# Designing an antibody Fv against a DUF190 protein

The target is a DUF190 domain-containing protein from Nitrososphaerota.

Target sequence (its residues carry no prefix): MQMDCGSFKIKKLKNSLKYYLPRVEGYLEVIKQLSAEFQGMSLIEFDGYFENKIEPAKYVMAEVHLDILDENKIIEQANCIRTQLNQKSLAIQINNELILVDGN

Starting Fv (heavy chain H: and light chain L:, each numbered sequentially): VH: EVQLVQSGAEVKKPGSSVKVSCKASGGNFSKDATSWVRQAPGQGLEWMGVIIPSEDIINYAQKFQGRVTITADESTSTAYMELSSLRSEDTAVYYCARASDDTDSIAELLYWGQGTLVTVSS VL: NFMLTQPHSVSESPGKTVTISCTRSSGNIRSTSVQWYQQRPGSAPTTVIYDNNKRPSGVPDRFSGSIDSSSNSASLTISGLKTEDEADYYCQSATLDISNFVFGGGTKLTVL

Folding the sequences together gives this model.
């Protein structure tokens, strides 16, 4: 019996965006806020060293894919997230470029 | 200055399809994003989708996924919206709306067509 | 996804000032730009504010837009109200991934 898989369409999502969120107080609210912006989001928990720290910190990486990417708006959002999580720095990745958003 | 002129009113039966046109003059049709927005009688505005012809980008609102098809003909500077499997609740005025190069975002709808009334009656 | 909530109706006298609010339910009002549309009865919408506070050509400067991050809201302010300002007003923004443009429920402005 020969399988007919039918016709299909594809949609390519040209851009990737990753948020590296420390799992500190408020991070679940940040994830909820991000979910309001994106149709799909993958979450991967990990432990990581950041900026020569003595011990690893707990993180969650939130990854999204999208067609249209406004880098300035994403960086502004990342700064709001950094402030909301009371962090001096927050890392995001846009495609192949890691961006560190630092406070004053 | 951008102007958007839509095709005329249509009366359709349930289960059929409708295709509304939106002819643009001015601006850069290929680079400008064109959105489709509908408004049922006495109701608010509801986004259906967007097309950017030069980027081959088409996004549909989840509610209309599978029923709506948005296309563009760059040679005539005309965008089209086709809605299939029509139901009585699809009775609405359908608008095209356009962002331009002058805006920072395709979501900034600066110019609006006059609207096309589609009536679906059984 | 998120919702934008507007008051159902507002009214004010000619010459006075009215403010129409638009509150975002989830995420940050500043994630994408906020637009305001005016729709007179029987007419297509027209844009009175885009990118939070910018006016298209031909829109009088008595129309202004603002953002209040602390209340997660946007506002349309119309000063020097005229009877011709009587219309429905919609706020609108988008998800950051542009998968959805979200309109507020609309506000009927009555000028008495």
């Amino acid at each position: 019996m020969q399988m007919d898989c039918g016709s299909f369409k594809i949609k390519k999502l040209k851009n990737s965006l990753k948020y590296y969120l420390p799992r500190v107080e408020g991070y679940l609210e940040v994830i909820k806020q991000l979910s309001a912006e994106f149709q799909g989001m993958s979450l991967i928990e990990f432990d990581g060293y950041f900026e020569n720290k003595i011990e690893p910190a707990k993180y969650v990486m939130a990854e999204v894919h999208l067609d249209i990417l406004d880098e300035n708006k994403i960086i502004e959002q990342a700064n709001c997230i950094r402030t909301q999580l009371n962090q001096k720095s927050l890392a995001i990745q846009i495609n192949n470029e890691l961006i560190l958003v630092d406070g004053n | 200055e951008v102007q958007l002129v839509q095709s005329g009113a249509e009366v359709k039966k349930p289960g059929s399809s409708v295709k509304v046109s939106c002819k643009a003059s001015g601006g850069n049709f290929s680079k400008d994003a064109t959105s489709w927005v509908r408004q049922a009688p006495g109701q608010g505005l509801e986004w259906m989708g967007v097309i950017i012809p030069s980027e081959d980008i088409i996004n549909y609102a989840q509610k209309f996924q599978g029923r709506v098809t948005i296309t563009a003909d760059e040679s005539t500077s005309t965008a089209y919206m086709e809605l299939s499997s029509l139901r009585s609740e699809d009775t609405a005025v359908y608008y095209c709306a356009r962002a331009s190069d002058d805006t920072d975002s395709i979501a900034e709808l600066l110019y609006w067509g006059q609207g096309t009334l589609v009536t679906v009656s059984s | 996804n998120f919702m934008l909530t507007q008051p159902h109706s507002v009214s004010e006298s000619p010459g006075k000032t009215v403010t129409i609010s638009c509150t975002r339910s989830s995420g940050n009002i500043r994630s994408t730009s906020v637009q305001w549309y005016q729709q007179r009865p029987g007419s297509a919408p027209t844009t009175v504010i885009y990118d939070n506070n910018k006016r298209p050509s031909g829109v009088p400067d008595r129309f202004s837009g603002s953002i209040d991050s602390s209340s997660n809201s946007a506002s349309l302010t119309i000063s020097g109200l005229k009877t011709e300002d009587e219309a429905d007003y919609y706020c609108q923004s988008a998800t950051l991934d542009i998968s959805n443009f979200v309109f507020g429920g609309g506000t009927k402005l009555t000028v008495l």

All structures and binding outcomes here are computed predictions, untested by experiment.

1. H:N59S replaces an asparagine hydrogen-bonded to the target's Lys11, and L:N28R replaces one that grazes Glu37 and Cys80. Is binding tighter or looser afterward? Neither, by the prediction, so the starting design stays. H:Ser59 hardly reaches Lys11, while L:Arg28 rests on Cys80 and hydrogen-bonds to Gln84. The loss and gain may cancel, or both may matter little.

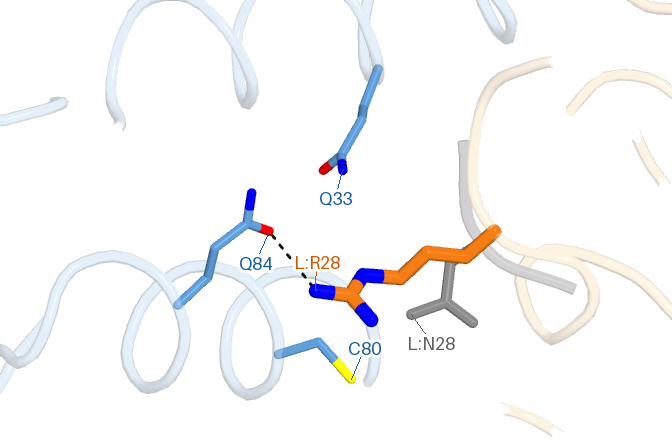
L:N28R with Gln33, Cys80 and Gln84, the old side chain in gray, the new in orange and target residues in blue. Throughout, dashed lines are the polar contacts of just the one model drawn; the text counts only contacts that most of the models share.

2. L:Ser99 lies against Gln39. After L:S99T, how well does the Fv bind? It is predicted to bind about as well as before, and the substitution is not kept. Threonine meets the same glutamine, and its extra methyl group seems to add nothing.

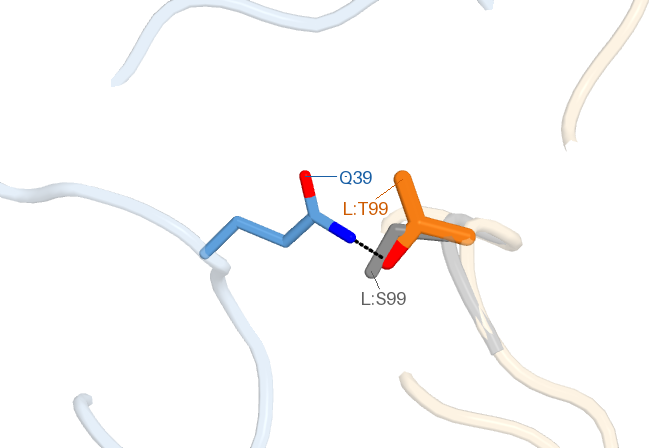
L:S99T with the target's Gln39.

3. L:Asp97, in CDR-L3, contacts Phe38 and Leu66, shares a backbone-to-backbone hydrogen bond with Glu37, and hydrogen-bonds to the backbone of Gln39. Would L:D97I outcompete the best design so far? No, it is predicted to lose by a wide margin and is dropped. No reliable bound structure emerges. A likely cause is that isoleucine's side chain cannot accept a hydrogen bond from the target backbone, and its branching may also strain the loop.

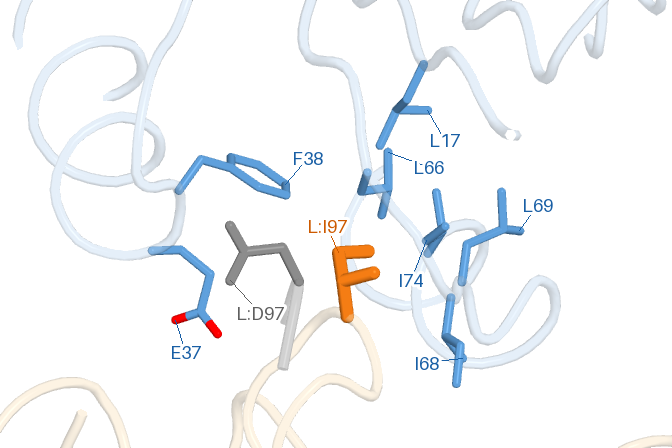
L:D97I with target residues including Glu37, Phe38 and Leu66.

4. L:T32D changes a threonine that brushes Lys73, and L:T95K changes one resting against Glu37. Does the pair sacrifice binding strength? Yes, predicted strength falls sharply, and both are discarded. Each new charge looks complementary to its target neighbor, yet the complex can no longer be modelled with confidence. Crowding or the cost of burying a charge could be responsible, and neither substitution can be blamed alone.

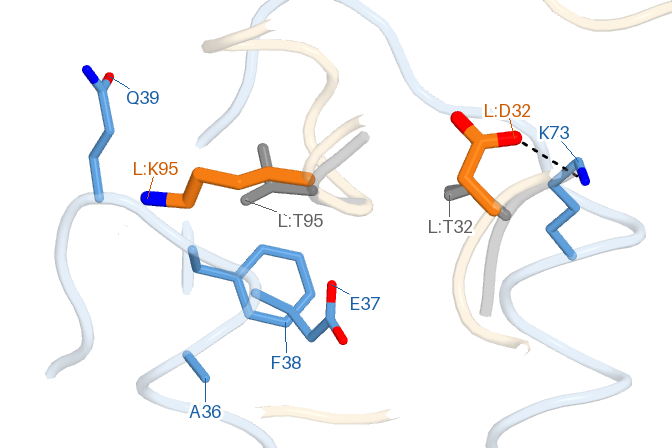
L:T95K and L:T32D with target residues including Glu37 and Lys73.

5. L:T32N alone replaces the threonine that brushes Lys73. Is this variant worth synthesizing if the goal is tighter binding? Likely yes: predicted binding improves, and it becomes the best design so far. L:Asn32 settles against Lys73. Its neutral, polar amide extends farther than threonine's side chain, which probably allows the fuller contact.

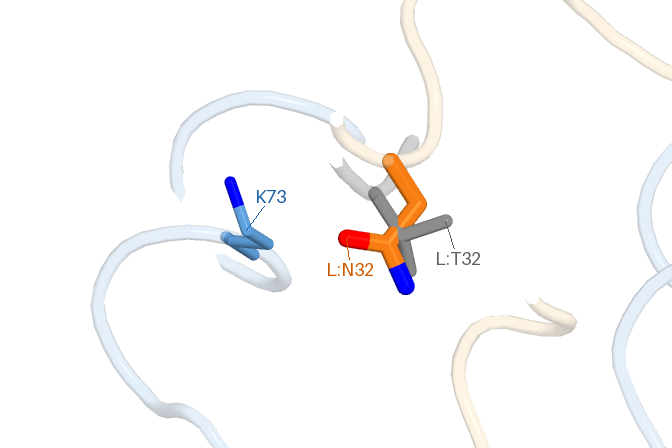
L:T32N with the target's Lys73.

6. H:I57W replaces an isoleucine lying on Asp67 and Ile68. L:L96R replaces a leucine that nestles among Glu37, Phe38 and Gln77, with a backbone hydrogen bond to Glu37. Tighter or looser? Much looser in the prediction, so neither is kept. The bound arrangement is too uncertain to read contacts from. Arginine may bring charge into a site suited to leucine, or tryptophan may be too bulky, but this step cannot separate the two.

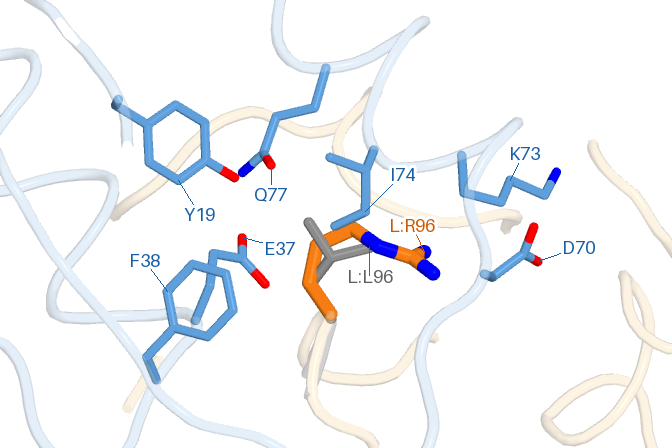
L:L96R with target residues including Glu37, Phe38, Ile74 and Gln77.

7. H:Ile106 only skims Ile68, while L:Ile98 sits against it. After H:I106V and L:I98Y, how well does the Fv bind? It is expected to bind far better, and both join L:T32N in the best design so far. L:Tyr98 keeps the Ile68 contact and also lies against Asp70, hydrogen-bonding to it. H:Val106 and the unchanged H:Ile52 now close around Ile68 too. Tyrosine plausibly suits this spot by offering a ring to the hydrophobic residue and a hydroxyl to the acid, though the gain belongs to the pair.

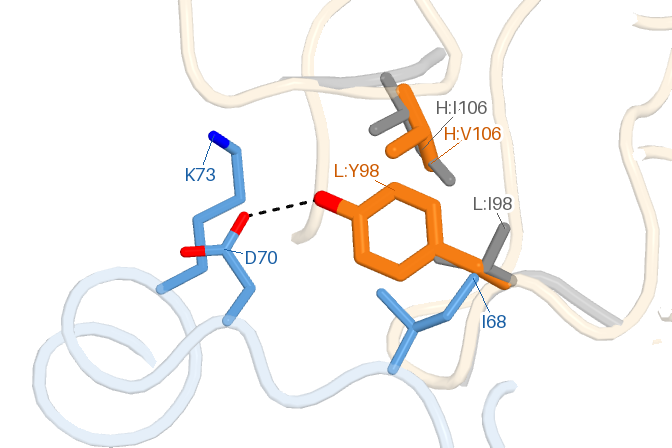
L:I98Y and H:I106V with the target's Ile68, Asp70 and Lys73.

8. H:Thr103, in CDR-H3, has no lasting contact with the target. Would H:T103G outcompete the best design so far? Plausibly not, as the two are predicted to be evenly matched, and threonine stays. Glycine makes no consistent contact either, which probably explains the tie.

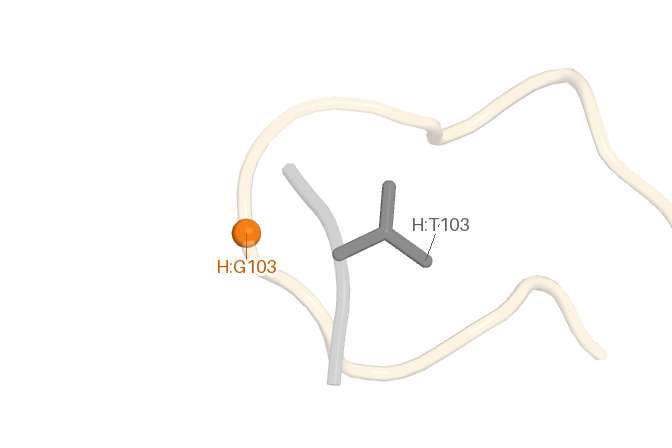
H:T103G, with the old binder laid onto the new pose and no target residue near enough to draw.

9. L:T95N changes the threonine against Glu37, and L:Y98K changes the tyrosine spanning Ile68 and Asp70. Does this cost binding strength? Yes, the predicted loss is large, and the pair is rejected. L:Asn95 still meets Glu37, and L:Lys98 touches Ile68 and forms a salt bridge with Asp70. L:Leu96 gains a backbone-to-backbone hydrogen bond with Glu37, but L:Asn1 loses its own with Ala36, and L:Asn32 leaves Lys73. The salt bridge apparently cannot offset this wider shift, which either substitution could cause.

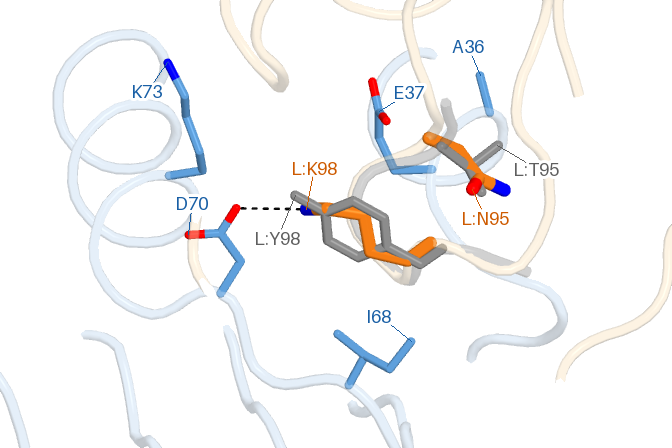
L:Y98K and L:T95N with target residues including Glu37, Ile68 and Asp70.

10. H:Ile58 hydrogen-bonds to Lys11 through its backbone, and L:Ser99 contacts Gln39. Is a variant with H:I58V and L:S99N worth making for tighter binding? Probably not, since computed binding looks unchanged, and neither is carried forward. Valine keeps the bond, as suits an interaction made by the backbone, and asparagine still lies against Gln39.

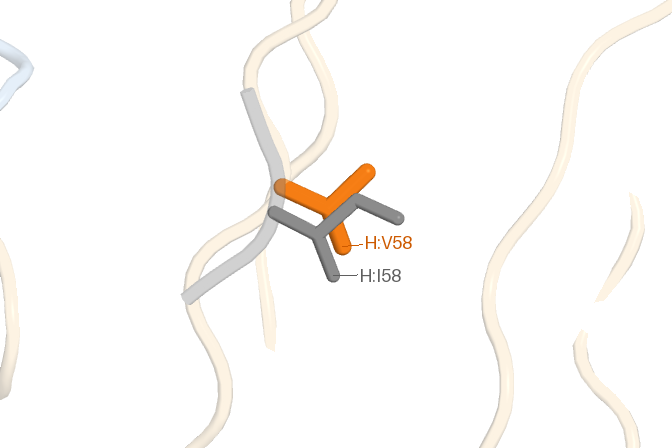
H:I58V, with no target residue near enough to draw.

11. L:G27S adds a side chain where glycine grazes Gln33 and Ala36, and L:Y98N removes the ring on Ile68 and Asp70. Is binding tighter or looser? It is predicted to be looser, so both are dropped. L:Ser27 contacts Gln33 and hydrogen-bonds to Glu37. L:Asn98 touches Ile68 and hydrogen-bonds to its backbone and to Asp70. H:Asp104 gains contact and a hydrogen bond with Asn72 but nears the like-charged Glu76, and L:Asn32 loses Lys73. The added hydrogen bonds seem insufficient to repay the lost packing and possible repulsion.

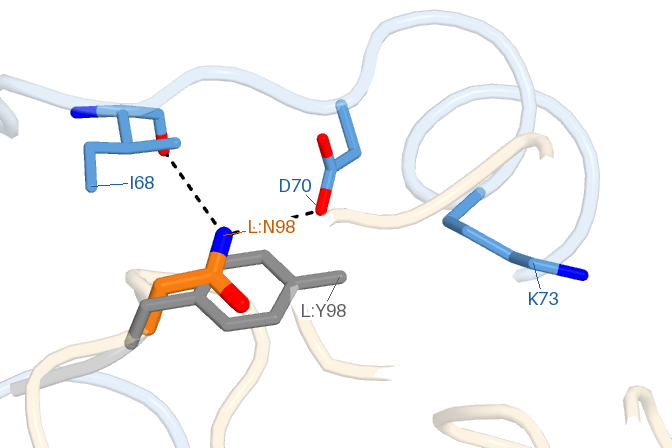
L:Y98N with the target's Ile68, Asp70 and Lys73.

12. L:Y98G alone removes the side chain that covers Ile68 and bonds to Asp70. How well does this variant bind? Less well, the prediction says, and tyrosine stays. Glycine scarcely reaches Ile68, L:Asn32 again loses Lys73, and H:Asp104 approaches Glu76. A salt bridge from H:Glu55 to Lys14 and a hydrogen bond from H:Ser105 to Asp70 appear but evidently do not compensate. This step isolates a contribution from tyrosine, which may also steady the neighboring contacts.

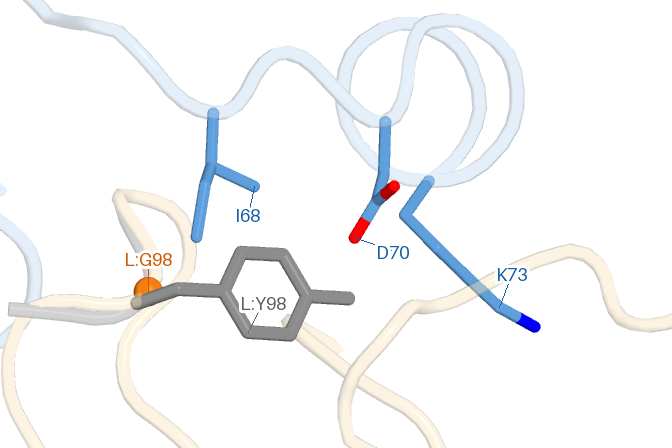
L:Y98G with the target's Ile68, Asp70 and Lys73.

13. H:I58V changes the residue whose backbone bonds to Lys11, and L:Y98T replaces the tyrosine on Ile68 and Asp70. Would this variant outcompete the best design so far? No, it is expected to lose heavily and is set aside. L:Thr98 retains Ile68 but not Asp70, and H:Val58 only brushes Lys11, although L:Asn28 gains a backbone hydrogen bond to Glu37. Since H:I58V is tolerated in step 10, L:Y98T is the likelier cause. The contacts do not clearly explain why the loss exceeds that with glycine.

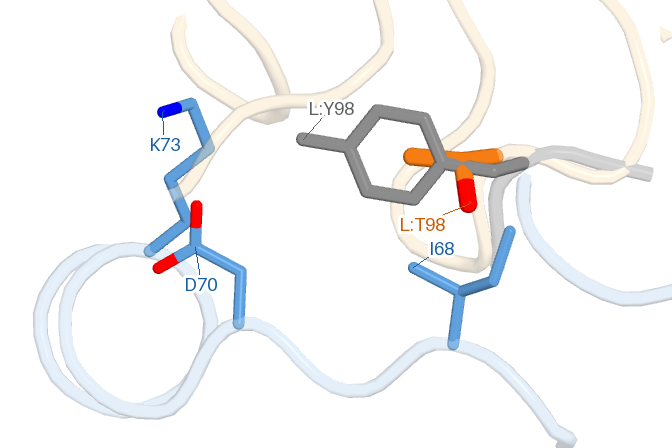
L:Y98T with the target's Ile68, Asp70 and Lys73.

14. L:G27K replaces the glycine skimming Gln33 and Ala36, and L:S99D replaces the serine against Gln39. Is binding strength sacrificed? No, predicted strength is preserved, but without a gain neither is kept. L:Lys27 rests on Gln33, while L:Asp99 keeps Gln39 and sits near the like-charged Asp67. Both positions may simply be tolerant, or added contact may balance mild repulsion.

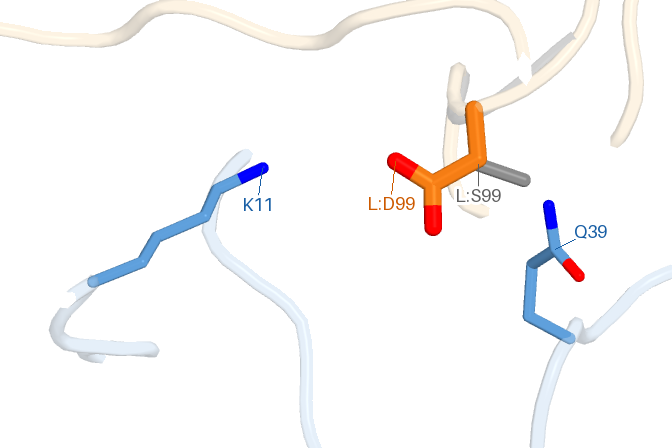
L:S99D with the target's Lys11 and Gln39.

15. L:Ser33 makes glancing contact with Lys73. Is L:S33T worth synthesizing for tighter binding? Probably not, because modelled binding is about the same, and serine stays. Threonine touches Lys73 just as lightly, so its methyl group seems to find nothing new to rest on.

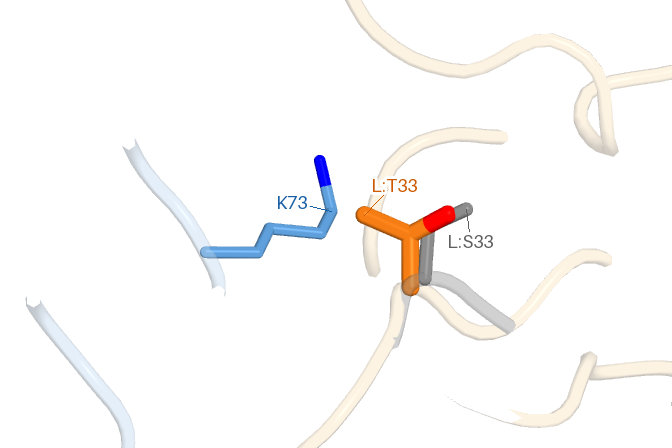
L:S33T with the target's Lys73.

16. H:Ile57 lies on Asp67 and Ile68, and H:Val106 on Ile68. Is binding tighter or looser after H:I57V and H:V106P? Neither, really, in the prediction, and the pair is not adopted. Valine and proline keep the same partners, suggesting that these positions accept more than one compact, nonpolar shape.

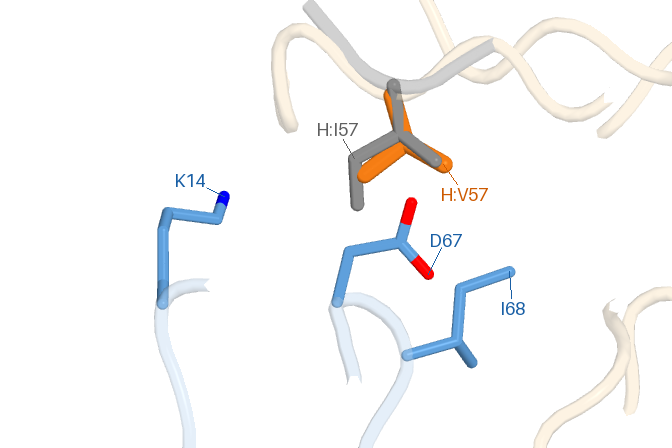
H:I57V with the target's Lys14, Asp67 and Ile68.

The best design overall comes from step 7 and carries L:T32N, L:I98Y and H:I106V. It is predicted to bind far better than the starting Fv, and its interface is modelled with confidence.

Final sequence: VH: EVQLVQSGAEVKKPGSSVKVSCKASGGNFSKDATSWVRQAPGQGLEWMGVIIPSEDIINYAQKFQGRVTITADESTSTAYMELSSLRSEDTAVYYCARASDDTDSVAELLYWGQGTLVTVSS VL: NFMLTQPHSVSESPGKTVTISCTRSSGNIRSNSVQWYQQRPGSAPTTVIYDNNKRPSGVPDRFSGSIDSSSNSASLTISGLKTEDEADYYCQSATLDYSNFVFGGGTKLTVL

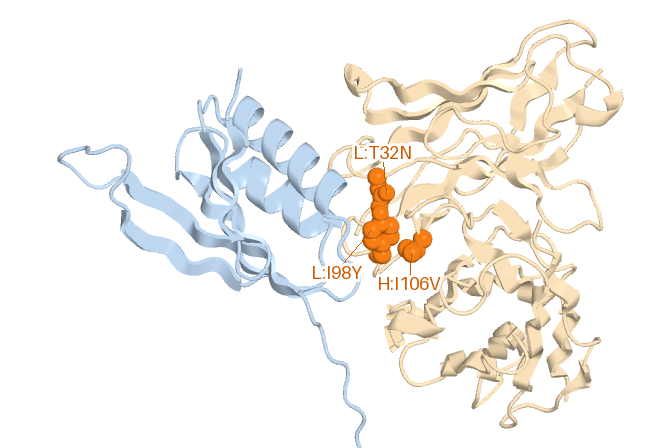
The whole final complex, with the target pale blue, the binder pale orange and side chains that differ from the start as orange spheres.

The predictions favor a binder built around CDR-L3. Hydrophobic L:Leu96 fits among Glu37, Phe38, Lys73, Ile74 and Gln77, and L:Asp97 supplies a hydrogen-bond acceptor for the backbone of Gln39. L:Tyr98 serves both Ile68 and Asp70 with its ring and hydroxyl, and every variant that replaces it fares worse. Compact nonpolar side chains at H:52, H:57 and H:106 surround Ile68, while asparagine is preferred to threonine at L:32, beside Lys73. Polar contacts complete the modelled interface: L:Arg24 and L:Ser31 with Glu37, L:Asn1 with Ala36, and CDR-H2 with Lys11, Lys14 and Asp67.

The predictions disfavor isoleucine at L:97 and small residues at L:98. They also caution against positive charges at L:95, L:96 and L:98, aspartate at L:32 and tryptophan at H:57, though each of these appears only in a paired substitution. The changes tried at L:33, L:99 and H:103 offer little, and a new salt bridge or hydrogen bond is no assurance of better predicted binding when existing packing is lost.